# Fitting a nanobody to a YkgJ family protein

A helical lysine stands out on the target, a YkgJ family cysteine cluster protein: the starting nanobody meets it with nonpolar packing, backbone hydrogen bonds and a salt bridge. All structures here are models, and their effects on binding are computed rather than measured.

Target sequence: MTSLNVILPDSGFRCRQCGVCCKSSPPDISFREQEKIEAKGFAGFLEDPNDFSNRAIRRKRDGSCVFFTEENTCQIHDVKPSICRLEPFVIKDIDFKGNRILLALNSLAVKNCKGLCRGKMDASEDITRAAQTIVEDSMEIIAAKMGLPVGDRRVVSLTRKLLCL

Starting nanobody: QVQLQESGGGLVQPGGSLRLSCAASGRIDGGYLASWFRQAPGKEREFVATALWSGDDTFYADSVQGRFTVSRDNAKNTVYLQMNSLKPEDTAVYYCAILGTGPGRGYLDYWGQGTQVTVSS

Here is the predicted structure of the unmutated complex.
Amino acid sequence: MTSLNVILPDSGFRCRQCGVCCKSSPPDISFREQEKIEAKGFAGFLEDPNDFSNRAIRRKRDGSCVFFTEENTCQIHDVKPSICRLEPFVIKDIDFKGNRILLALNSLAVKNCKGLCRGKMDASEDITRAAQTIVEDSMEIIAAKMGLPVGDRRVVSLTRKLLCL
Amino acid sequence: QVQLQESGGGLVQPGGSLRLSCAASGRIDGGYLASWFRQAPGKEREFVATALWSGDDTFYADSVQGRFTVSRDNAKNTVYLQMNSLKPEDTAVYYCAILGTGPGRGYLDYWGQGTQVTVSS
Repeated sequence: MTSLNVILPDSGFRCRQCGVCCKSSPPDISFREQEKIEAKGFAGFLEDPNDFSNRAIRRKRDGSCVFFTEENTCQIHDVKPSICRLEPFVIKDIDFKGNRILLALNSLAVKNCKGLCRGKMDASEDITRAAQTIVEDSMEIIAAKMGLPVGDRRVVSLTRKLLCL
Repeated sequence: QVQLQESGGGLVQPGGSLRLSCAASGRIDGGYLASWFRQAPGKEREFVATALWSGDDTFYADSVQGRFTVSRDNAKNTVYLQMNSLKPEDTAVYYCAILGTGPGRGYLDYWGQGTQVTVSS
């Protein structure tokens, strides 16, 4: 269980289910994430089911995610993709030498997310796991595709450049 | 779907130069890697060079560092490999690839058909 230590920004967060993030950015999902969603009984949720290069979750006519409900909830909340679990945060930096992932708030989220607050950070464990999963999966994928060991200086550097803002 | 077409291969003397091009059709998201690989006869395909599709970052295999330069023209949807100071050991089929890099960055890879580079001594 060697996981990178995730440093959350110095702010409070409690999701108010305002739906802002669900209206703006349904993500591309992995095959594993697709399988988890299908296991919940859903089908037909990809933007173009005949184009494997376009794995984005489909939008409703109003532009919001197909899983976003009229009650401002996510139908797949318990199996949300890692990108969705990270909202409203982004990866600011990865310090592999110091074993740290540094999160920051998305600049649009500062203006729009109703869940930002002065108190404690809710769901910090879930956000932490999402960040770890994104970094670890990306590094392993890059290493495998380049034919280089995980930890090669080029794999590490590419991972930082692809994930950090 | 992204389709890739390489060009610019050929026969060159040691010490010479070649420029490979890889034209891509279709939309490429900025989280992809624009890469070159090569495969010599009887060997496994190996990494040569890569560039982030968005940004200025490039990375090279140790065997080509300082001799090869990868670049791209996003307006033309094209990736280039400038190969200088060519050696006989650079002889291989060179492949252009657009590689997905994981969650939120795509999972599919696209490969060209390859172009032959021969450096004859």

Numbering runs sequentially along each chain, not by an antibody scheme. The lysine is target K145, approached by the binder's CDR3 loop, while CDR2 and the nearby framework face target R154, L158 and K161. Every swap is made in the binder, starting from the incumbent, the best design so far.

## Trial 1

What does T50L + F59A do in CDR2?

Computed binding holds level, and the incumbent stays. Leucine reaches target M146 and L158, which threonine only grazes, while alanine keeps target R154 but gives up the ring's packing on S157 and L158. Nonpolar contact gained at one position may offset that lost at the other.

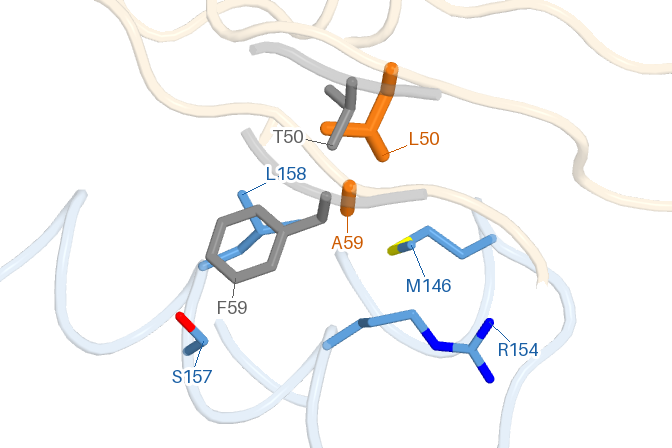
T50L + F59A beside target M146, R154, S157 and L158, with old side chains gray, new ones orange and target residues blue. Here and below, any dashes link polar atoms that lie close in one sampled model; only those that persist from model to model count as bonds in the text.

## Trial 2

How does CDR3 respond to T101M + Y107M?

Predicted affinity is essentially unchanged, so neither swap is kept. Binder M101 adds target K145 to its packing on I142 and L162, but M107 loses the tyrosine's contacts with target I29, S30, I141 and K145. Either the effects cancel or the tyrosine matters less than its contacts suggest.

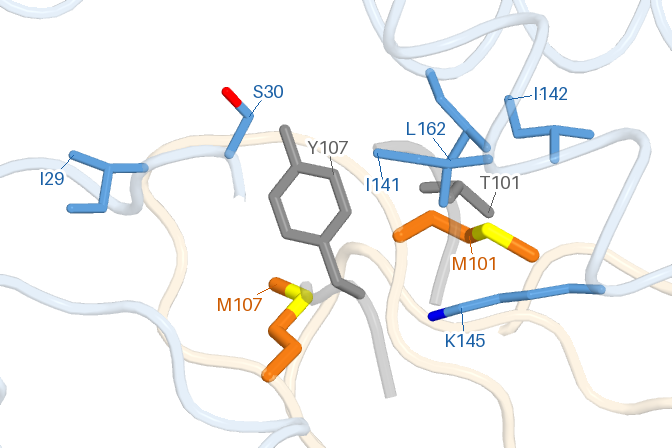
T101M + Y107M among target I29, S30, I141, I142 and K145.

## Trial 3

What comes of L52P + T101V + G102L + Y107N?

The variant ties with the incumbent, which remains. Binder positions 52 and 101 let go of target L162, while the new L102 picks up that residue and target L163. Asparagine at 107 makes little contact, but valine at 101 takes over target I141. Packing seems to be merely redistributed.

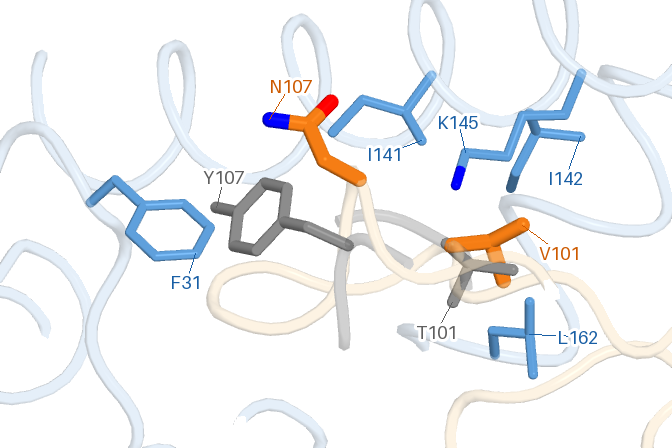
T101V + Y107N near target F31, I141, I142 and K145, with the old binder laid onto the new pose.

## Trial 4

Does D57S + G100M change the prediction?

Predicted binding is weaker, and the pair is dropped. Serine replaces the salt bridge to target K161 with a hydrogen bond. Methionine rests against target S53, and the glycine's backbone hydrogen bond to target K145 disappears. Either loss could be responsible.

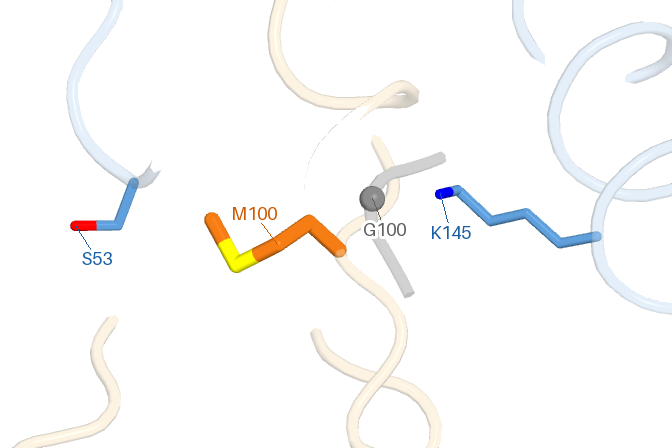
G100M with target S53 and K145.

## Trial 5

What about G100L + R105K?

Computed binding goes down. Leucine keeps the backbone bond to target K145, and lysine trades a hydrogen bond to the backbone of target L162 for a salt bridge with D28. The pose shifts, separating binder T101 from target I142. Both trials that enlarge binder G100 have now lost ground, hinting that the loop needs glycine's compactness or flexibility.

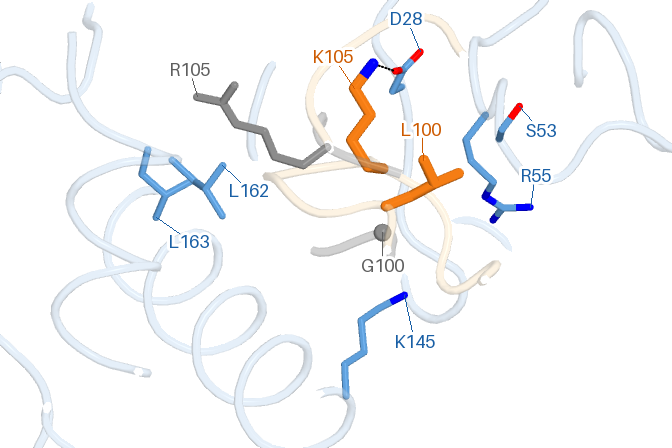
G100L + R105K near target D28, S53, K145 and L162.

## Trial 6

Where does L52P + D57S + G104S + L108R lead?

Predicted affinity rises, making this the new incumbent. Leucine at 108 lies against target F52 and S53, whereas arginine forms a salt bridge with target D51 and a hydrogen bond to S53. A positive side chain plausibly suits this acidic loop, though no swap is tested alone.

Binder P52 preserves the leucine's contacts, S104 only brushes the target, and S57 again hydrogen-bonds to target K161. Since D57S can be part of a gain, G100M becomes the likelier culprit in trial 4.

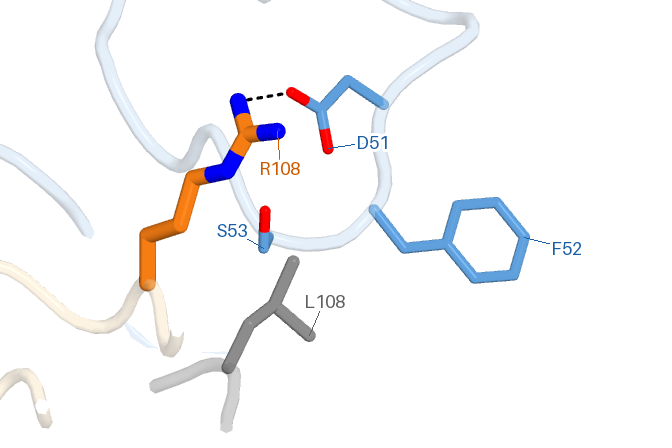
L108R beside target D51, F52 and S53.

## Trial 7

How does F59W + R108N compare?

It is inferior by the score and is set aside. Tryptophan adds hydrogen bonds to target S157 and the R154 backbone, but neutral asparagine cannot keep the salt bridge to target D51. Binder S57 also parts from target K161, and binder Y107 loses its backbone bond to target K145. These losses apparently outweigh the gains.

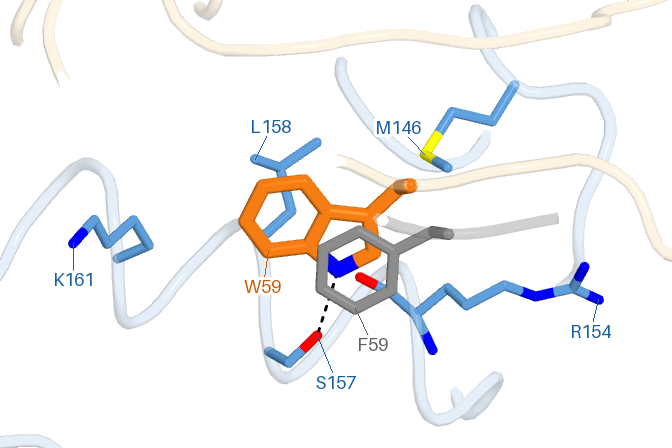
F59W against target R154, S157, L158 and K161.

## Trial 8

What happens with F59Y + D109G?

Predicted affinity falls sharply, and the binder can no longer be placed reliably. Tyrosine adds only a hydroxyl, whereas glycine removes the carboxylate that pairs with target K145 and may loosen CDR3. Chemistry points to D109G, but there are no dependable new contacts to confirm it.

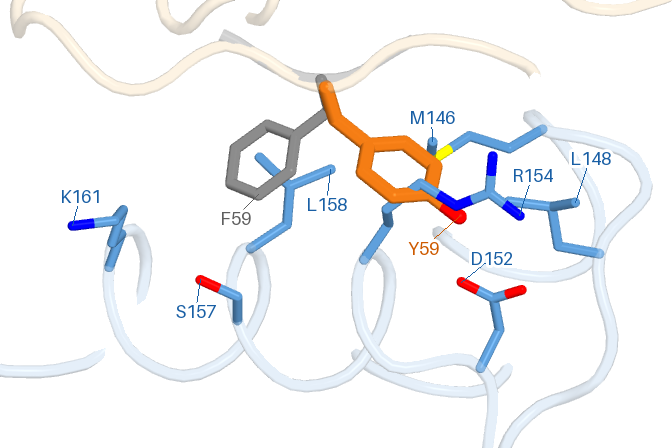
F59Y near target R154, S157 and L158, with the variant laid onto the earlier design's pose.

## Trial 9

What is the effect of S57I + P103L + R105K + R108L?

The modelled interface deteriorates badly, leaving no trustworthy pose. Isoleucine and leucine lack the polar groups with which binder S57 and R108 engage target K161 and D51. Also gone is the rigid proline that sits against target I134, D137 and S138. Any of these could contribute.

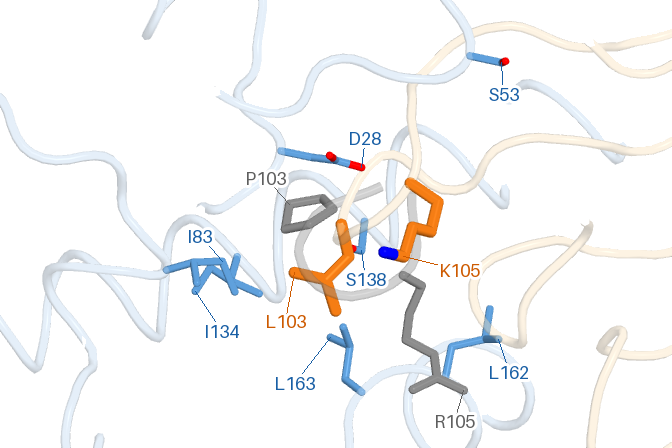
P103L + R105K among target D28, I83, I134, S138 and L162.

## Trial 10

How do the acidic swaps T101D + D109E fare?

Computed binding goes down, so the incumbent stands. Glutamate preserves the salt bridge to target K145, but aspartate finds no stable partner where threonine lay against target I142 and L162. The pose moves, and binder S57 leaves target K161. A charge is probably unwelcome on that nonpolar patch, where it would have to shed water.

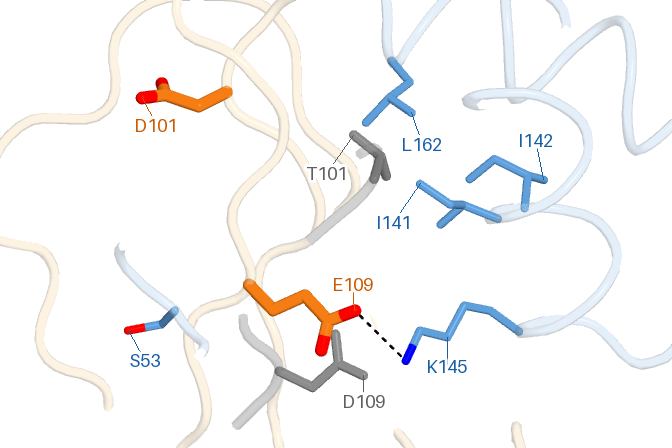
T101D + D109E with target S53, I142, K145 and L162.

## Trial 11

What do the valines of P52V + F59V bring to CDR2?

The modelled interface improves, and both are carried forward. Binder V52 touches target K161 and L162, where proline touched L158 and L162. Binder V59 keeps target R154 and L158 but sheds S157 and K161. Meanwhile binder L33 and T50 gain packing on target I142 and L158 respectively, so a compact residue at 59 may let its neighbours settle closer.

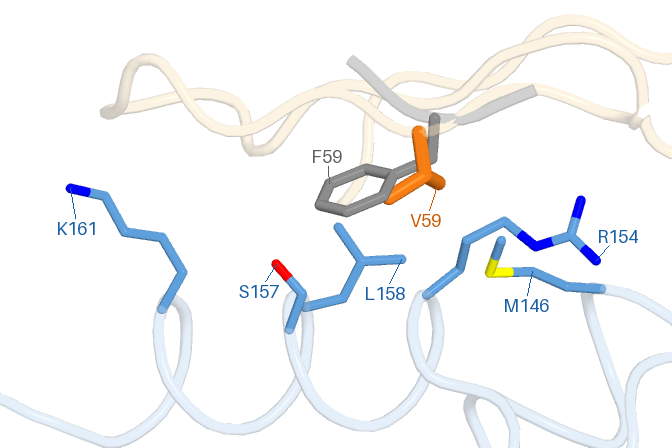
F59V beside target R154, S157, L158 and K161.

## Trial 12

Does G55W + Y107F make a difference?

Predicted binding weakens, and neither swap survives. Tryptophan, like the glycine before it, only skims target K161, and phenylalanine reproduces the tyrosine's contacts. Apart from binder P103 losing target I134, the contacts offer little explanation.

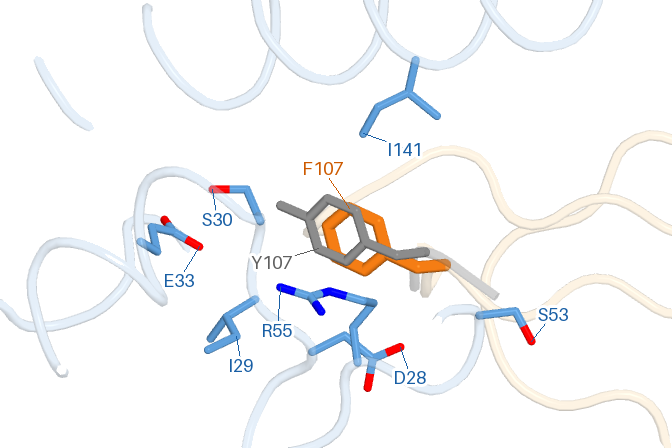
Y107F among target D28, I29, S30, R55 and I141.

## Trial 13

What follows from T101S + Y107H?

Predicted binding is stronger, and the variant becomes the incumbent. Serine retains threonine's packing on target I142 and L162. Histidine gives up the tyrosine's broad packing and its bond to target K145, making a backbone hydrogen bond to target D28 instead.

In this design binder S104, R105 and G106 also bond to target D28 through their backbones, and binder R105 forms a salt bridge with target E87. The benefit may come from the way the whole loop reseats.

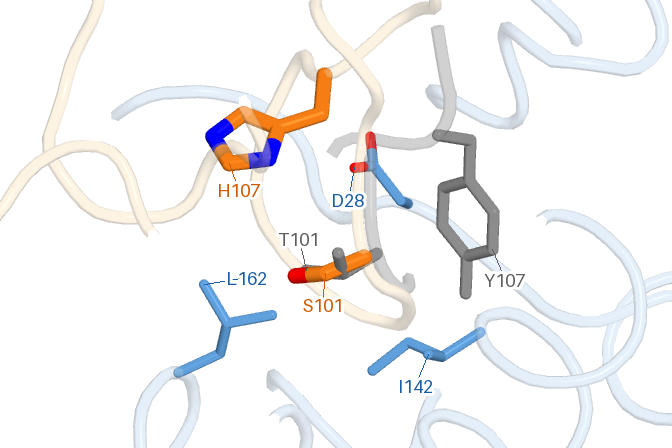
T101S + Y107H near target D28, I142 and L162, with the old binder laid onto the new pose.

## Trial 14

How does the design take L33E + G100Y + R105T + G106L?

Computed binding goes down steeply, with no credible pose. Glutamate puts a charge where leucine met target L162, and threonine cannot replace arginine's salt bridge to target E87. Bulky residues also displace the glycines whose backbones bond to target K145 and D28. The individual costs cannot be separated.

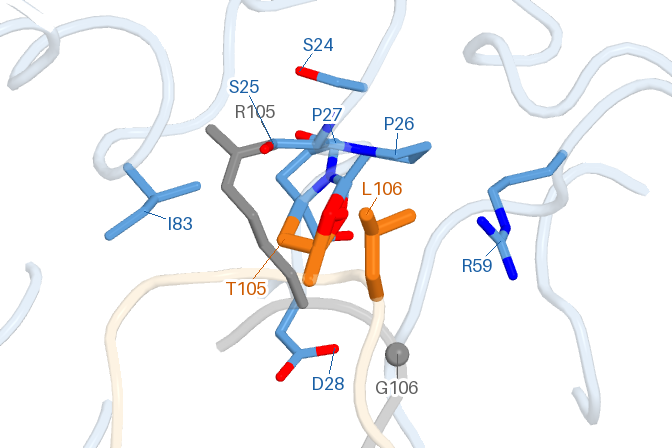
R105T + G106L beside target S25, P26, D28 and I83.

## Trial 15

What do the rings of T50Y + S57H + S104Y + R108F do?

The variant is far inferior by the score, and its placement is uncertain. Rings replace small residues lying against target M146, L158, K161 and D28, so crowding is plausible. Phenylalanine also removes the charge with which binder R108 now pairs with target D48 and D51.

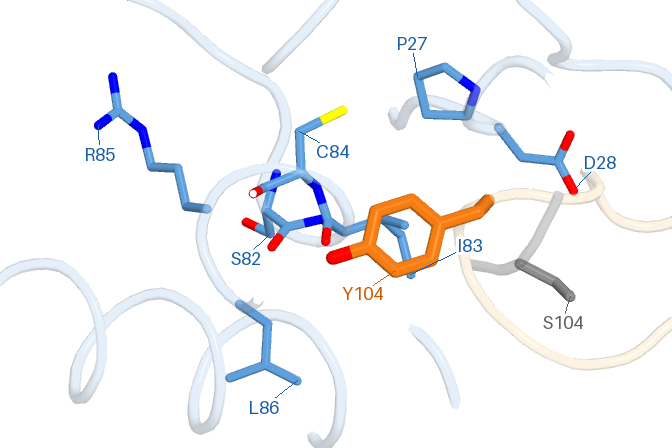
S104Y near target P27, D28 and I83, with the variant laid onto the earlier design's pose.

## Trial 16

Where does G100F + R105L + R108Y + D109H leave the design?

Predicted affinity falls a long way, and no convincing complex emerges. The swaps remove CDR3's charged partners for target E87, D48, D51 and K145, and again enlarge binder G100. Lost charge pairing and a distorted loop are both reasonable explanations.

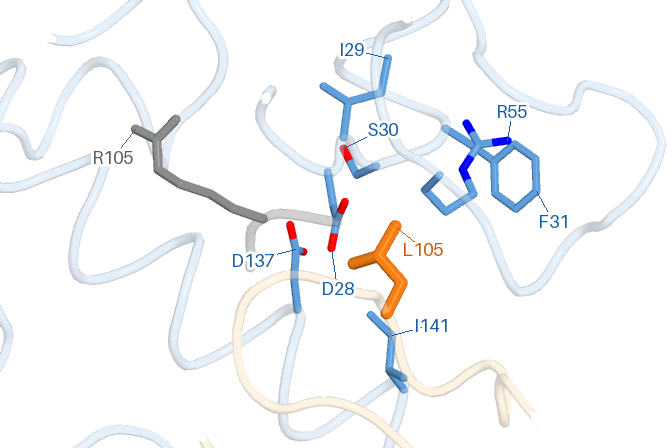
R105L near target D28, R55, D137 and I141, with the variant laid onto the earlier design's pose.

## Trial 17

What results from S104N + R105G?

The modelled interface deteriorates, and the incumbent holds. Asparagine loses serine's backbone bond to target D28. Glycine keeps none of arginine's contacts with target S25, P26, D28, I83 and E87, and neighbouring binder G106 also releases target D28. This stretch of CDR3 appears to work as a unit.

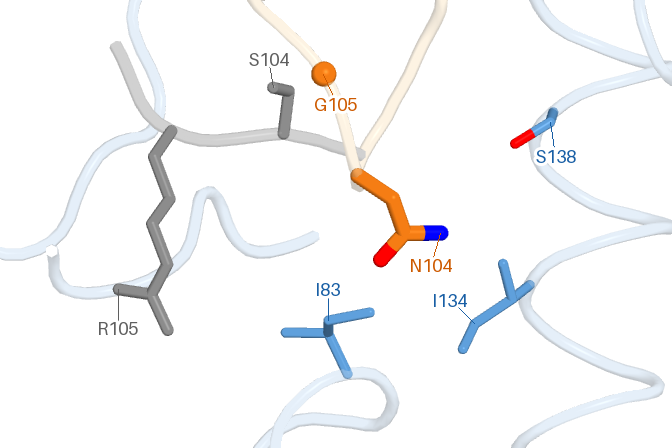
S104N + R105G near target I83, I134 and S138, with the old binder laid onto the new pose.

## Trial 18

How does G31R + V59F turn out?

Predicted binding is much weaker, so the pair is discarded. Arginine in CDR1 reaches target L162, L165 and the C164 backbone, where glycine made almost no contact, and phenylalanine regains target S157. Elsewhere, binder F47, V52 and P103 lose target L148, L162 and I134 respectively. Added bulk may unseat the binder, but earlier incumbents carry F59, and the contacts do not explain so large a drop.

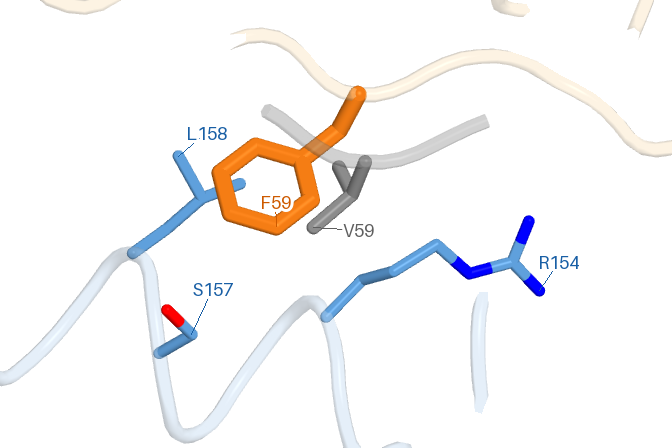
V59F against target R154, S157 and L158.

## What does this target want from a binder?

The best design is the incumbent from trial 13, with predicted binding far stronger than at the start. Trials 6, 11 and 13 together give it L52V + D57S + F59V + T101S + G104S + Y107H + L108R, and its interface is modelled with confidence.

Final nanobody: QVQLQESGGGLVQPGGSLRLSCAASGRIDGGYLASWFRQAPGKEREFVATAVWSGDSTVYADSVQGRFTVSRDNAKNTVYLQMNSLKPEDTAVYYCAILGSGPSRGHRDYWGQGTQVTVSS

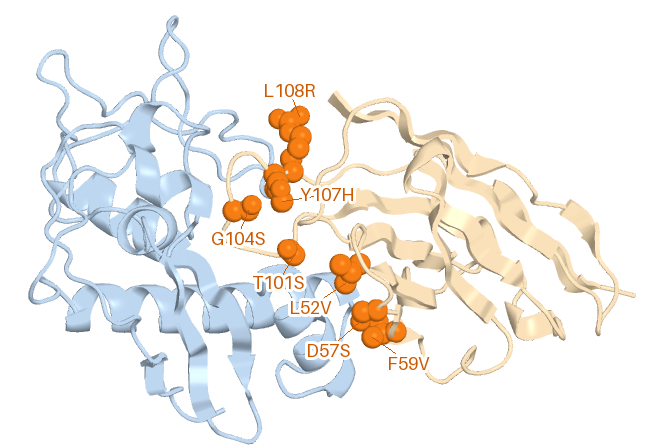
The whole final complex, with the target pale blue, the binder pale orange and side chains that differ from the start as orange spheres.

Because swaps always come in groups, preferences at single positions are inferences. The predictions favor a CDR3 with well-placed charges: an acid at 109 for target K145, arginine at 108 for target D48 and D51, and arginine at 105 for target E87. They also favor glycine at binder positions 100 and 106 and serine at 104, where the backbone bonds to target K145 or D28. Binder P103 covers the patch around target I83 and I134, and a small neutral residue at 101 does well alongside histidine at 107.

On the CDR2 side, the predictions favor modest side chains: binder T50, V52, S57 and V59 over target M146, L158, K161 and L162. The framework, never varied here, adds binder F37 against target K145, binder F47 against target M146 and L148, and binder Y60 and D62 at target R154.

The predictions argue against enlarging binder G100, placing an acid at 101, stripping CDR3 of its salt bridges, or installing several rings at once. Extra contacts at one residue are a poor guide, since smaller side chains can accompany a better modelled fit across the interface.